# Redesigning a Minibinder Against Flavin Reductase, One Substitution at a Time

The target was flavin reductase from Cytophagales, shown here as a sequence that may be one domain of the protein. The binder was a minibinder of 76 residues.

Target sequence: MPKRLLKYKNYDVHSITTITSDGQKNANIATWVMQTAMGGTHLVVALYKTDYTIELVRESGILNVNLLATDQTSLIRKLGQQSGRPIQGGPIQGGPGLEGKRKQTDKFRTLPYALDERGCPYLTEAIGYAQCQVLHTTDSGDHELFVCAVLKQVVLNPDKAVMTNDFIKEKKLVRG

Starting binder sequence: QDGDYPIRVFRFPLRSRRAYDRALRAAKRLAARSPNATELKVKSPERFNAVIPYANGDILNVVITPTRLTVYVDEK

Backbone model:
Amino acid sequence: MPKRLLKYKNYDVHSITTITSDGQKNANIATWVMQTAMGGTHLVVALYKTDYTIELVRESGILNVNLLATDQTSLIRKLGQQSGRPIQGGPIQGGPGLEGKRKQTDKFRTLPYALDERGCPYLTEAIGYAQCQVLHTTDSGDHELFVCAVLKQVVLNPDKAVMTNDFIKEKKLVRG
Amino acid sequence: QDGDYPIRVFRFPLRSRRAYDRALRAAKRLAARSPNATELKVKSPERFNAVIPYANGDILNVVITPTRLTVYVDEK
């Protein structure tokens, strides 16, 4: 039997990186990113309504779209399967004062990244990133669509190949 | 030259509840006066984010928390 039509689409794989004004940052994995304007560059980014990333983007209005390379497949597990959300339960025990220290996964501790002029992360090993400013949003069921102006496009590693869903699927078949 | 960035970021501490209330009221008033403004759906009721694009292509992104006003400015 043939697959359903939309399963035939091959998608570029991205990481959405963002930060709030008070320093909370996150990186996810996203494939639903599309250019939507010809006379100026806009990207539409669809974010799951229950994803931690959407909460941070809503609080800052900024993000970077990182175009991932084929040598970054380890990020699928690292960013797609782990939460950057602070652990519930209050302050961290053992720091200054009487409050406890929170345990949380810092996705960025082992992730090569830098900060743009807004303080927003970008992934230095990606092909590059599009620096984005949210303009408006539209509800789309279980996702919210973020229509963004692309303020600049930065190529970091021009000789790398774009990671796609088909590339990931082929790699899984080779590994068994 | 080296300092010509398309984005400027202004950060102002809000050192009292009164300063926070004034900043929040001013930001909401600015967004309400601006026909293309979009208020983002911030989870916390004490936080606010609105994006205000202007006809000349400039974009103002206003972010308020209990302790800080942050303004991202993109000038054409």

Every structure and outcome below was computed, not measured, so real experiments could disagree with these predicted effects on binding.

## The site and the starting interface

The target's site combined a helical stretch (E55, V57, R58, E59, S60), neighbouring strands (Q131 to H136 and A149 to Q153) and loops carrying D22, R85 and R118. It therefore offered charged groups of both signs, exposed backbone and some greasy surface.

In the starting model, the binder met the helix with a loop and the beginning of a strand. L40, K41 and V42 lay against R58 and E59, K43 paired with E55, R47 paired with D22 and E59, and N49 hydrogen-bonded to the backbone of R58. On the strands, I59 and N61 met Q133, while I7 and D74 touched L151. R68 reached the backbone of S21 in a target loop.

Each mutant below carried its substitutions on the current lead, the best design up to that point.

## Mutant 1: K43->E and N61->Q

K43 sat in the binder's loop, forming a salt bridge with the target's E55 but lying close to the like-charged R85. N61, on a strand, used its side chain to hydrogen-bond to Q133 and to the backbone of S60.

Given K43->E and N61->Q together, the model would expect binding that is greatly diminished. The start remained the current lead. Neither new side chain could be placed reliably, so there were no new contacts to interpret. Reversing the charge opposite E55 may have contributed, but the pair cannot separate the two effects.

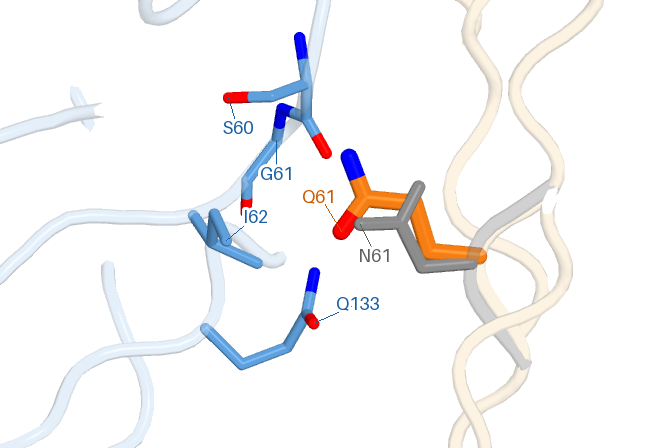
Close-up of N61->Q near the target's S60 and Q133, with the old side chain in gray, the new one in orange and target residues in blue. Each close-up shows one of several predicted models, with close polar atoms joined by dashes; only those that persist from model to model count as bonds in the text.

## Mutant 2: V42->P

V42 was a loop residue resting against the target's E59.

In summary, for V42->P and binding to the target, the predicted direction was upward, by a plain margin. The mutant became the current lead. P42 touched both R58 and E59, and nearby K43 now packed against E55 as well. Proline restricts the backbone, so a steadier loop is a plausible reason, though the contacts alone do not prove it.

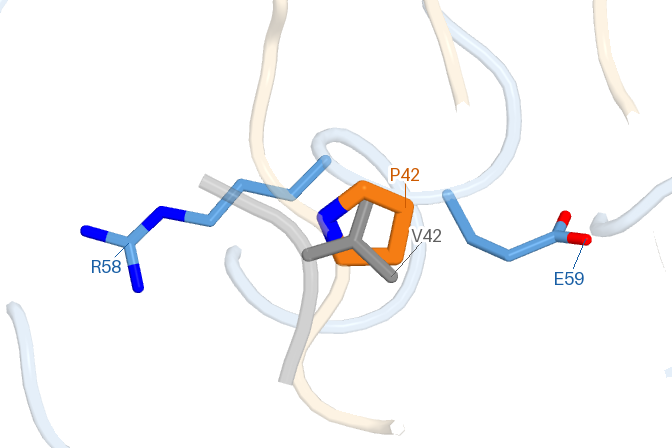
Close-up of V42->P beside the target's R58 and E59.

## Mutant 3: P42->A and R68->H

P42 rested on the target's R58 and E59. Far along the binder, R68 used its side chain to hydrogen-bond to the backbone of S21.

A note on P42->A with R68->H: the pair was predicted to weaken affinity for the target severely. The current lead kept P42 and R68. The model settled on no dependable position for either A42 or H68. Alanine is smaller and less rigid than proline, and histidine is shorter than arginine, but the loss cannot be divided between them.

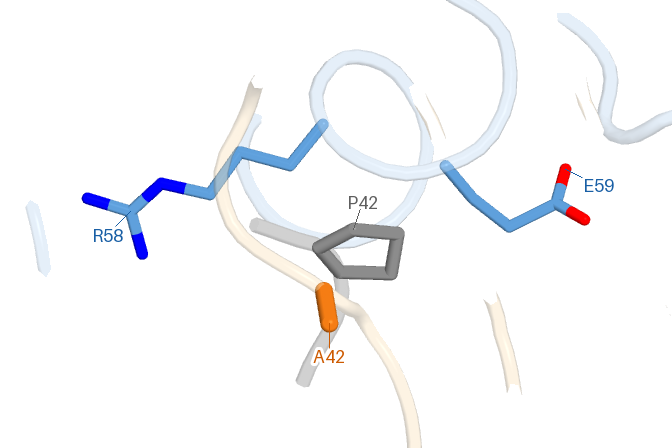
Close-up of P42->A beside the target's R58 and E59.

## Mutant 4: G3->S and D74->L

G3, near the binder's start, had no lasting contact with the target. D74, on the last strand, lay against L151.

Together, G3->S and D74->L appeared to improve predicted binding to the target, again by a plain margin, and both were carried into the current lead. L74 packed on Q133 as well as L151, whereas S3 only grazed L151 and K152. Y5 also gained a backbone-to-backbone hydrogen bond with L151. Exchanging a charged side chain for a greasy one beside a leucine probably helped, but G3->S was never tested separately.

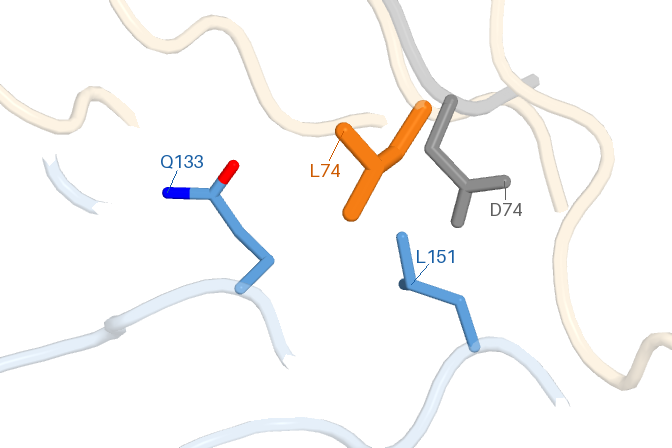
Close-up of D74->L beside the target's Q133 and L151.

## Mutant 5: N49->L

N49 sat at the start of a strand, where its side chain hydrogen-bonded to the backbone of R58 and packed against E59.

With the current lead as the point of comparison, the predicted binding outcome for N49->L was a loss, and a large one. The lead kept N49. L49 still touched the target, packing on E59, S60 and G61, so contact as such had not disappeared. Leucine's side chain cannot hydrogen-bond, which likely left polar backbone unsatisfied. The hydrogen bond between N61 and Q133 was lost too.

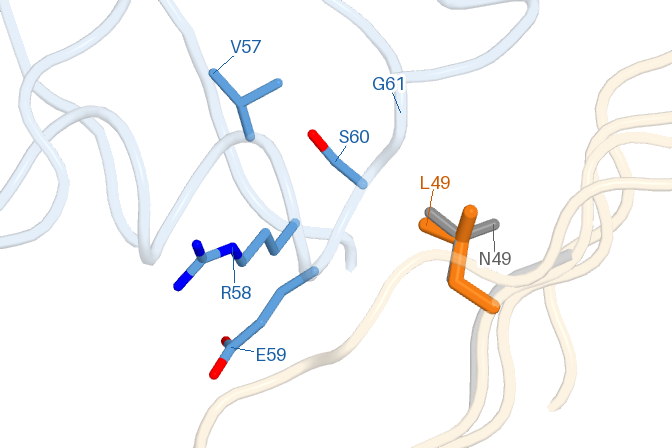
Close-up of N49->L near the target's R58, E59 and S60.

## Mutant 6: P42->T

In the current lead, P42 packed against the target's E59.

Introducing P42->T into the binder lowered its predicted affinity for the target by a large margin, and P42 stayed in the lead. T42 had no trustworthy placement at the interface. As the only substitution here, it carried the loss alone. Threonine lacks proline's ring, so a less restrained loop is a reasonable inference.

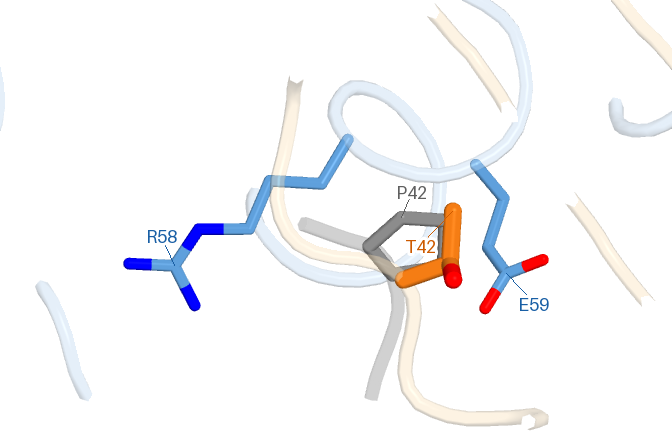
Close-up of P42->T beside the target's R58 and E59.

## Mutant 7: K43->E

K43 packed on the target's E55 and formed a salt bridge with it, despite lying near the positive R85.

Given K43->E alone, the model would expect binding that is diminished, by a plain margin. K43 was retained in the current lead. E43 found a new salt bridge with R58, but it also sat close to E55, which carries the same charge. That repulsion probably outweighed the new pairing. Nearby, N49's hydrogen bond moved from the backbone of R58 to that of S60.

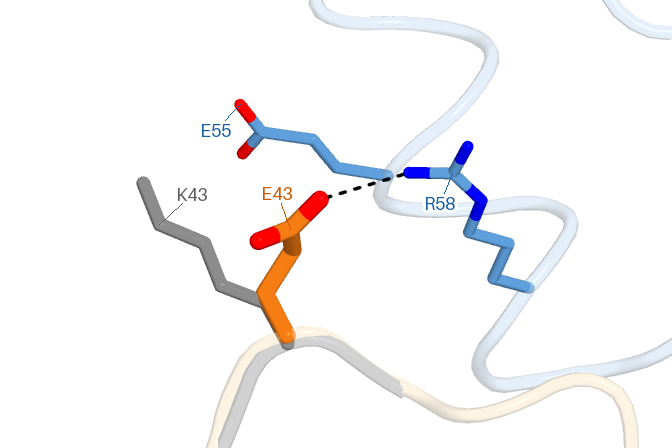
Close-up of K43->E between the target's E55 and R58.

## Mutant 8: I7->N

I7, on the binder's first strand, packed against the target's E117, R118 and L151.

In summary, for I7->N and binding to the target, the predicted direction was sharply downward. The current lead kept I7. N7 made a hydrogen bond to E117, but its packing on R118 and L151 was gone. A polar side chain is a poor substitute for a greasy one next to leucine, and one hydrogen bond apparently did not compensate.

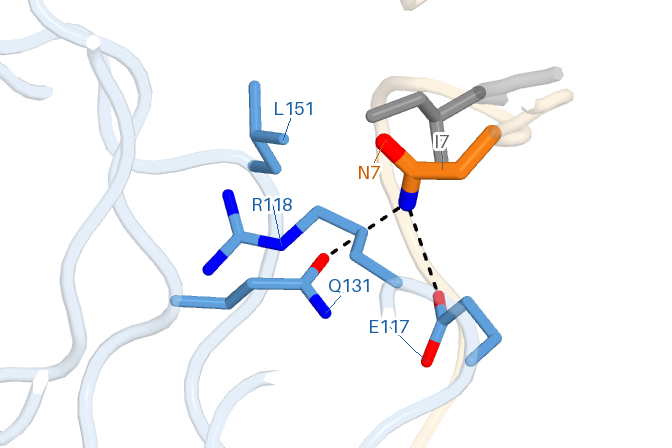
Close-up of I7->N near the target's E117, R118 and L151.

## Mutant 9: L40->E and P42->S

These loop residues faced the target's helix. L40 packed on R58 and V134, and P42 packed on E59.

A note on L40->E with P42->S: together they were predicted to weaken affinity for the target by a large margin. The current lead was unchanged. The model gave neither E40 nor S42 a position worth trusting. E40 would have placed a charge where leucine had met V134, a likely handicap, but P42->S changed at the same time and the blame cannot be assigned.

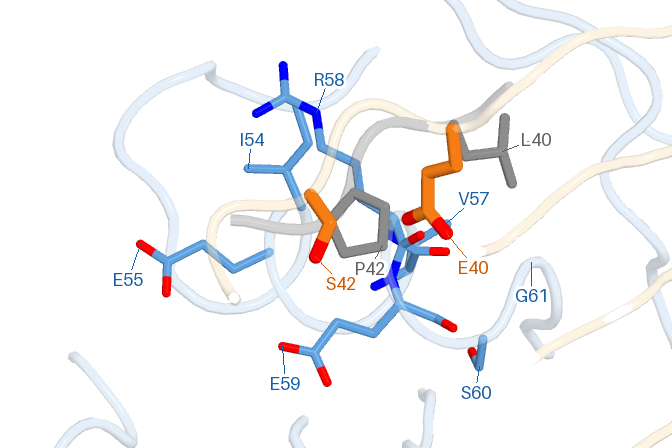
Close-up of L40->E and P42->S facing the target's R58 and E59.

## Mutant 10: S3->Y and N61->Y

S3 made only slight contact with the target's L151 and K152. N61 hydrogen-bonded through its side chain to Q133 and to the backbone of S60.

Together, S3->Y and N61->Y appeared to impair predicted binding to the target badly, so the current lead kept S3 and N61. Neither tyrosine could be located with confidence. Tyrosine is far bulkier than asparagine, and crowding at position 61 is one possible cause, but the paired change leaves this open.

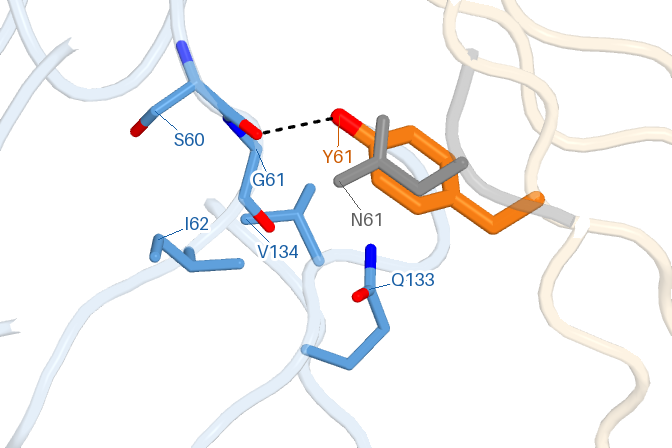
Close-up of N61->Y near the target's S60 and Q133.

## Mutant 11: P42->S and N49->R

P42 packed on the target's E59. N49 touched the same residue while its side chain hydrogen-bonded to the backbone of R58.

With the current lead as the point of comparison, the predicted binding outcome for P42->S with N49->R was a loss, once more a large one. Both original residues stayed. The placements of S42 and R49 were too uncertain to read. Arginine is much larger than asparagine and carries a positive charge near R58, which may have hurt, though S42 could equally have contributed.

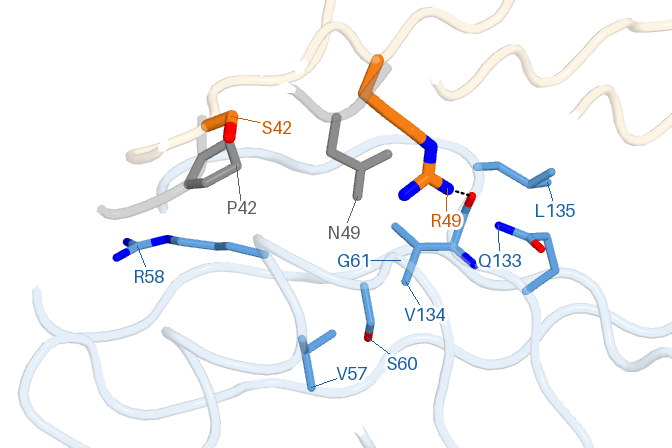
Close-up of N49->R and P42->S near the target's R58 and S60.

## Mutant 12: P6->K

P6 lay on the first strand, between Y5 and I7, without a lasting contact of its own.

Introducing P6->K into the binder raised its predicted affinity for the target by a plain margin, and K6 entered the current lead. K6 itself still held no target residue. Around it, I7 gained packing on K152, and I59 packed on Q133 and L135, while N49 lost its hydrogen bond to the backbone of R58. No direct contact explains the gain.

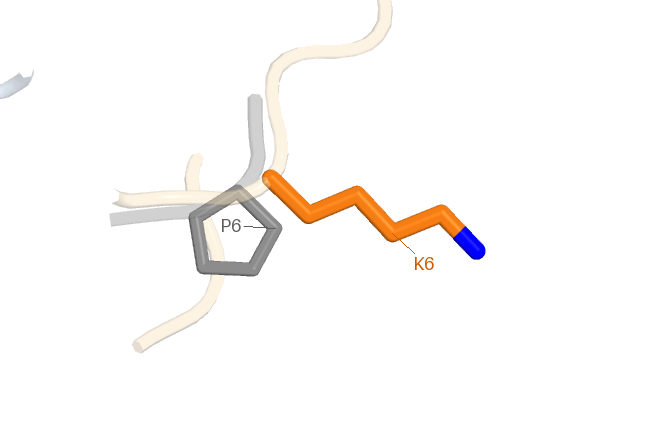
Close-up of P6->K, with no target residue close enough to be drawn.

## Mutant 13: Y5->R

Y5, in the loop before the first strand, packed on the target's L151 and shared a backbone-to-backbone hydrogen bond with it.

Given Y5->R, the model would expect binding that is diminished, by a plain margin. The current lead kept Y5. R5 just brushed A149, and both contacts with L151 were missing. Packing by D4 and I7 on K152 also disappeared. Replacing an aromatic ring with a charged chain beside leucine probably cost favourable packing.

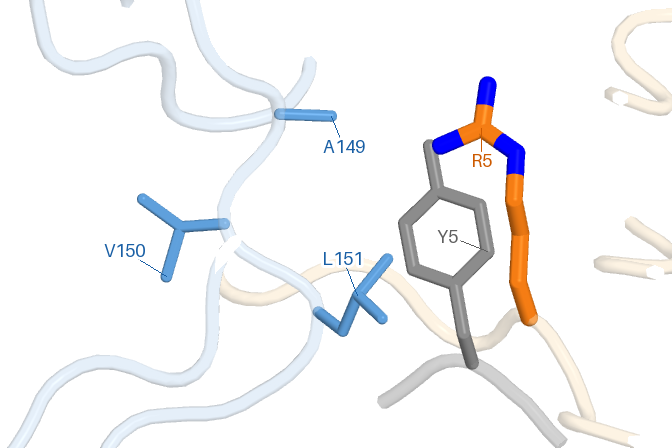
Close-up of Y5->R near the target's A149 and L151.

## Mutant 14: N61->V

N61 still joined Q133 and the backbone of S60 through side-chain hydrogen bonds, and it packed on Q133.

In summary, for N61->V and binding to the target, the predicted direction was downward, by a large margin. N61 remained in the current lead. V61 kept the packing on Q133 but neither hydrogen bond, since valine's side chain cannot form them. Contacts elsewhere shifted too: T38 lost its hydrogen bond to the backbone of L135, and L40 no longer packed on R58.

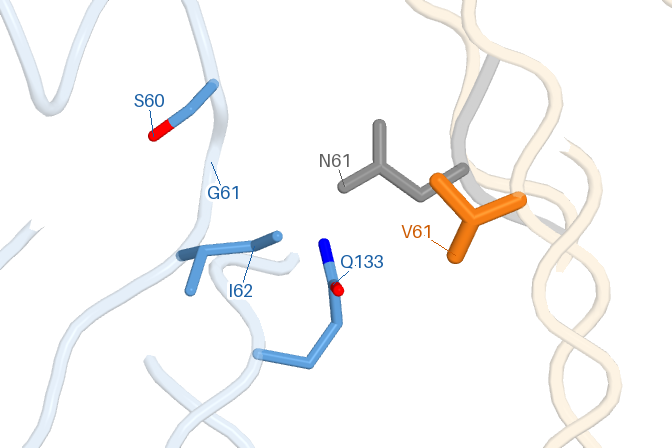
Close-up of N61->V near the target's S60 and Q133.

## Mutant 15: L74->M

L74 packed on the target's Q133 and L151.

A note on L74->M: it was predicted to leave affinity for the target about as it was. The current lead kept L74. M74 touched the same two residues, and the one listed change was I7's lost packing on K152. Leucine and methionine are both greasy and similar in size, which fits the near tie.

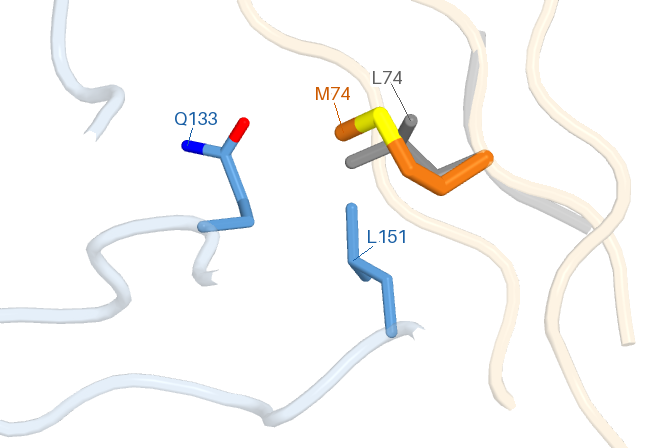
Close-up of L74->M beside the target's Q133 and L151.

## The final design

The best design overall was the lead that emerged from P6->K. It carried G3->S, P6->K, V42->P and D74->L, and it was predicted to bind far better than the start, through an interface modelled with confidence.

Final binder sequence: QDSDYKIRVFRFPLRSRRAYDRALRAAKRLAARSPNATELKPKSPERFNAVIPYANGDILNVVITPTRLTVYVLEK

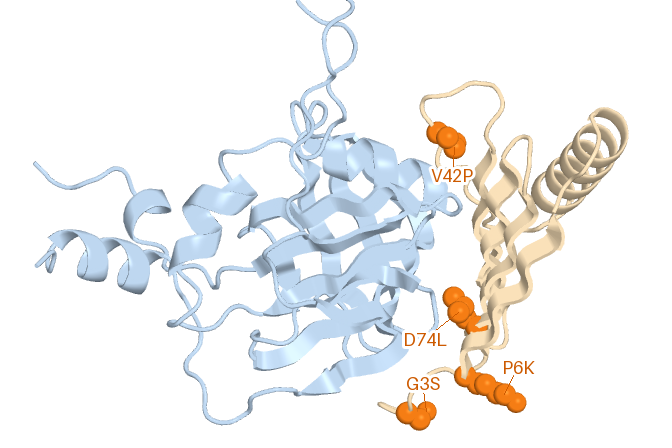
The whole final complex, with the target in pale blue, the binder in pale orange and the side chains that differ from the start as orange spheres.

## What this target wants from a binder

Against the target's helix, the predictions favored proline at position 42. Threonine alone was much worse, while alanine and serine failed only in company with other changes. Position 43 favored a positive side chain facing E55; glutamate lost even with a salt bridge to R58. Position 40 held a greasy leucine, but its replacement was tested only in a pair.

Positions 49 and 61 favored asparagine, a compact polar residue that can reach the target's backbone. Leucine at 49 and valine at 61 each lost heavily alone. The larger arginine at 49, and glutamine or tyrosine at 61, also fared badly, but always beside a second substitution. N49's hydrogen-bonding partner shifted between models, ending at the backbone of G61, so its exact partner deserves less trust than its polar character.

Near L151, the predictions favored greasy or aromatic side chains: isoleucine at 7, tyrosine at 5, and leucine or methionine at 74. Asparagine at 7 and arginine at 5 both lost. The benefit of leucine over aspartate at 74 remains tied to G3->S. R68 may matter for its hold on S21, though it too was changed only in a pair.

Above all, the predictions advise against trading a greasy contact for a polar one, removing side-chain hydrogen bonds to exposed backbone, or placing a negative charge beside E55. P6->K adds a caution: a residue without target contacts can still shift the predicted result, for reasons the contacts do not reveal.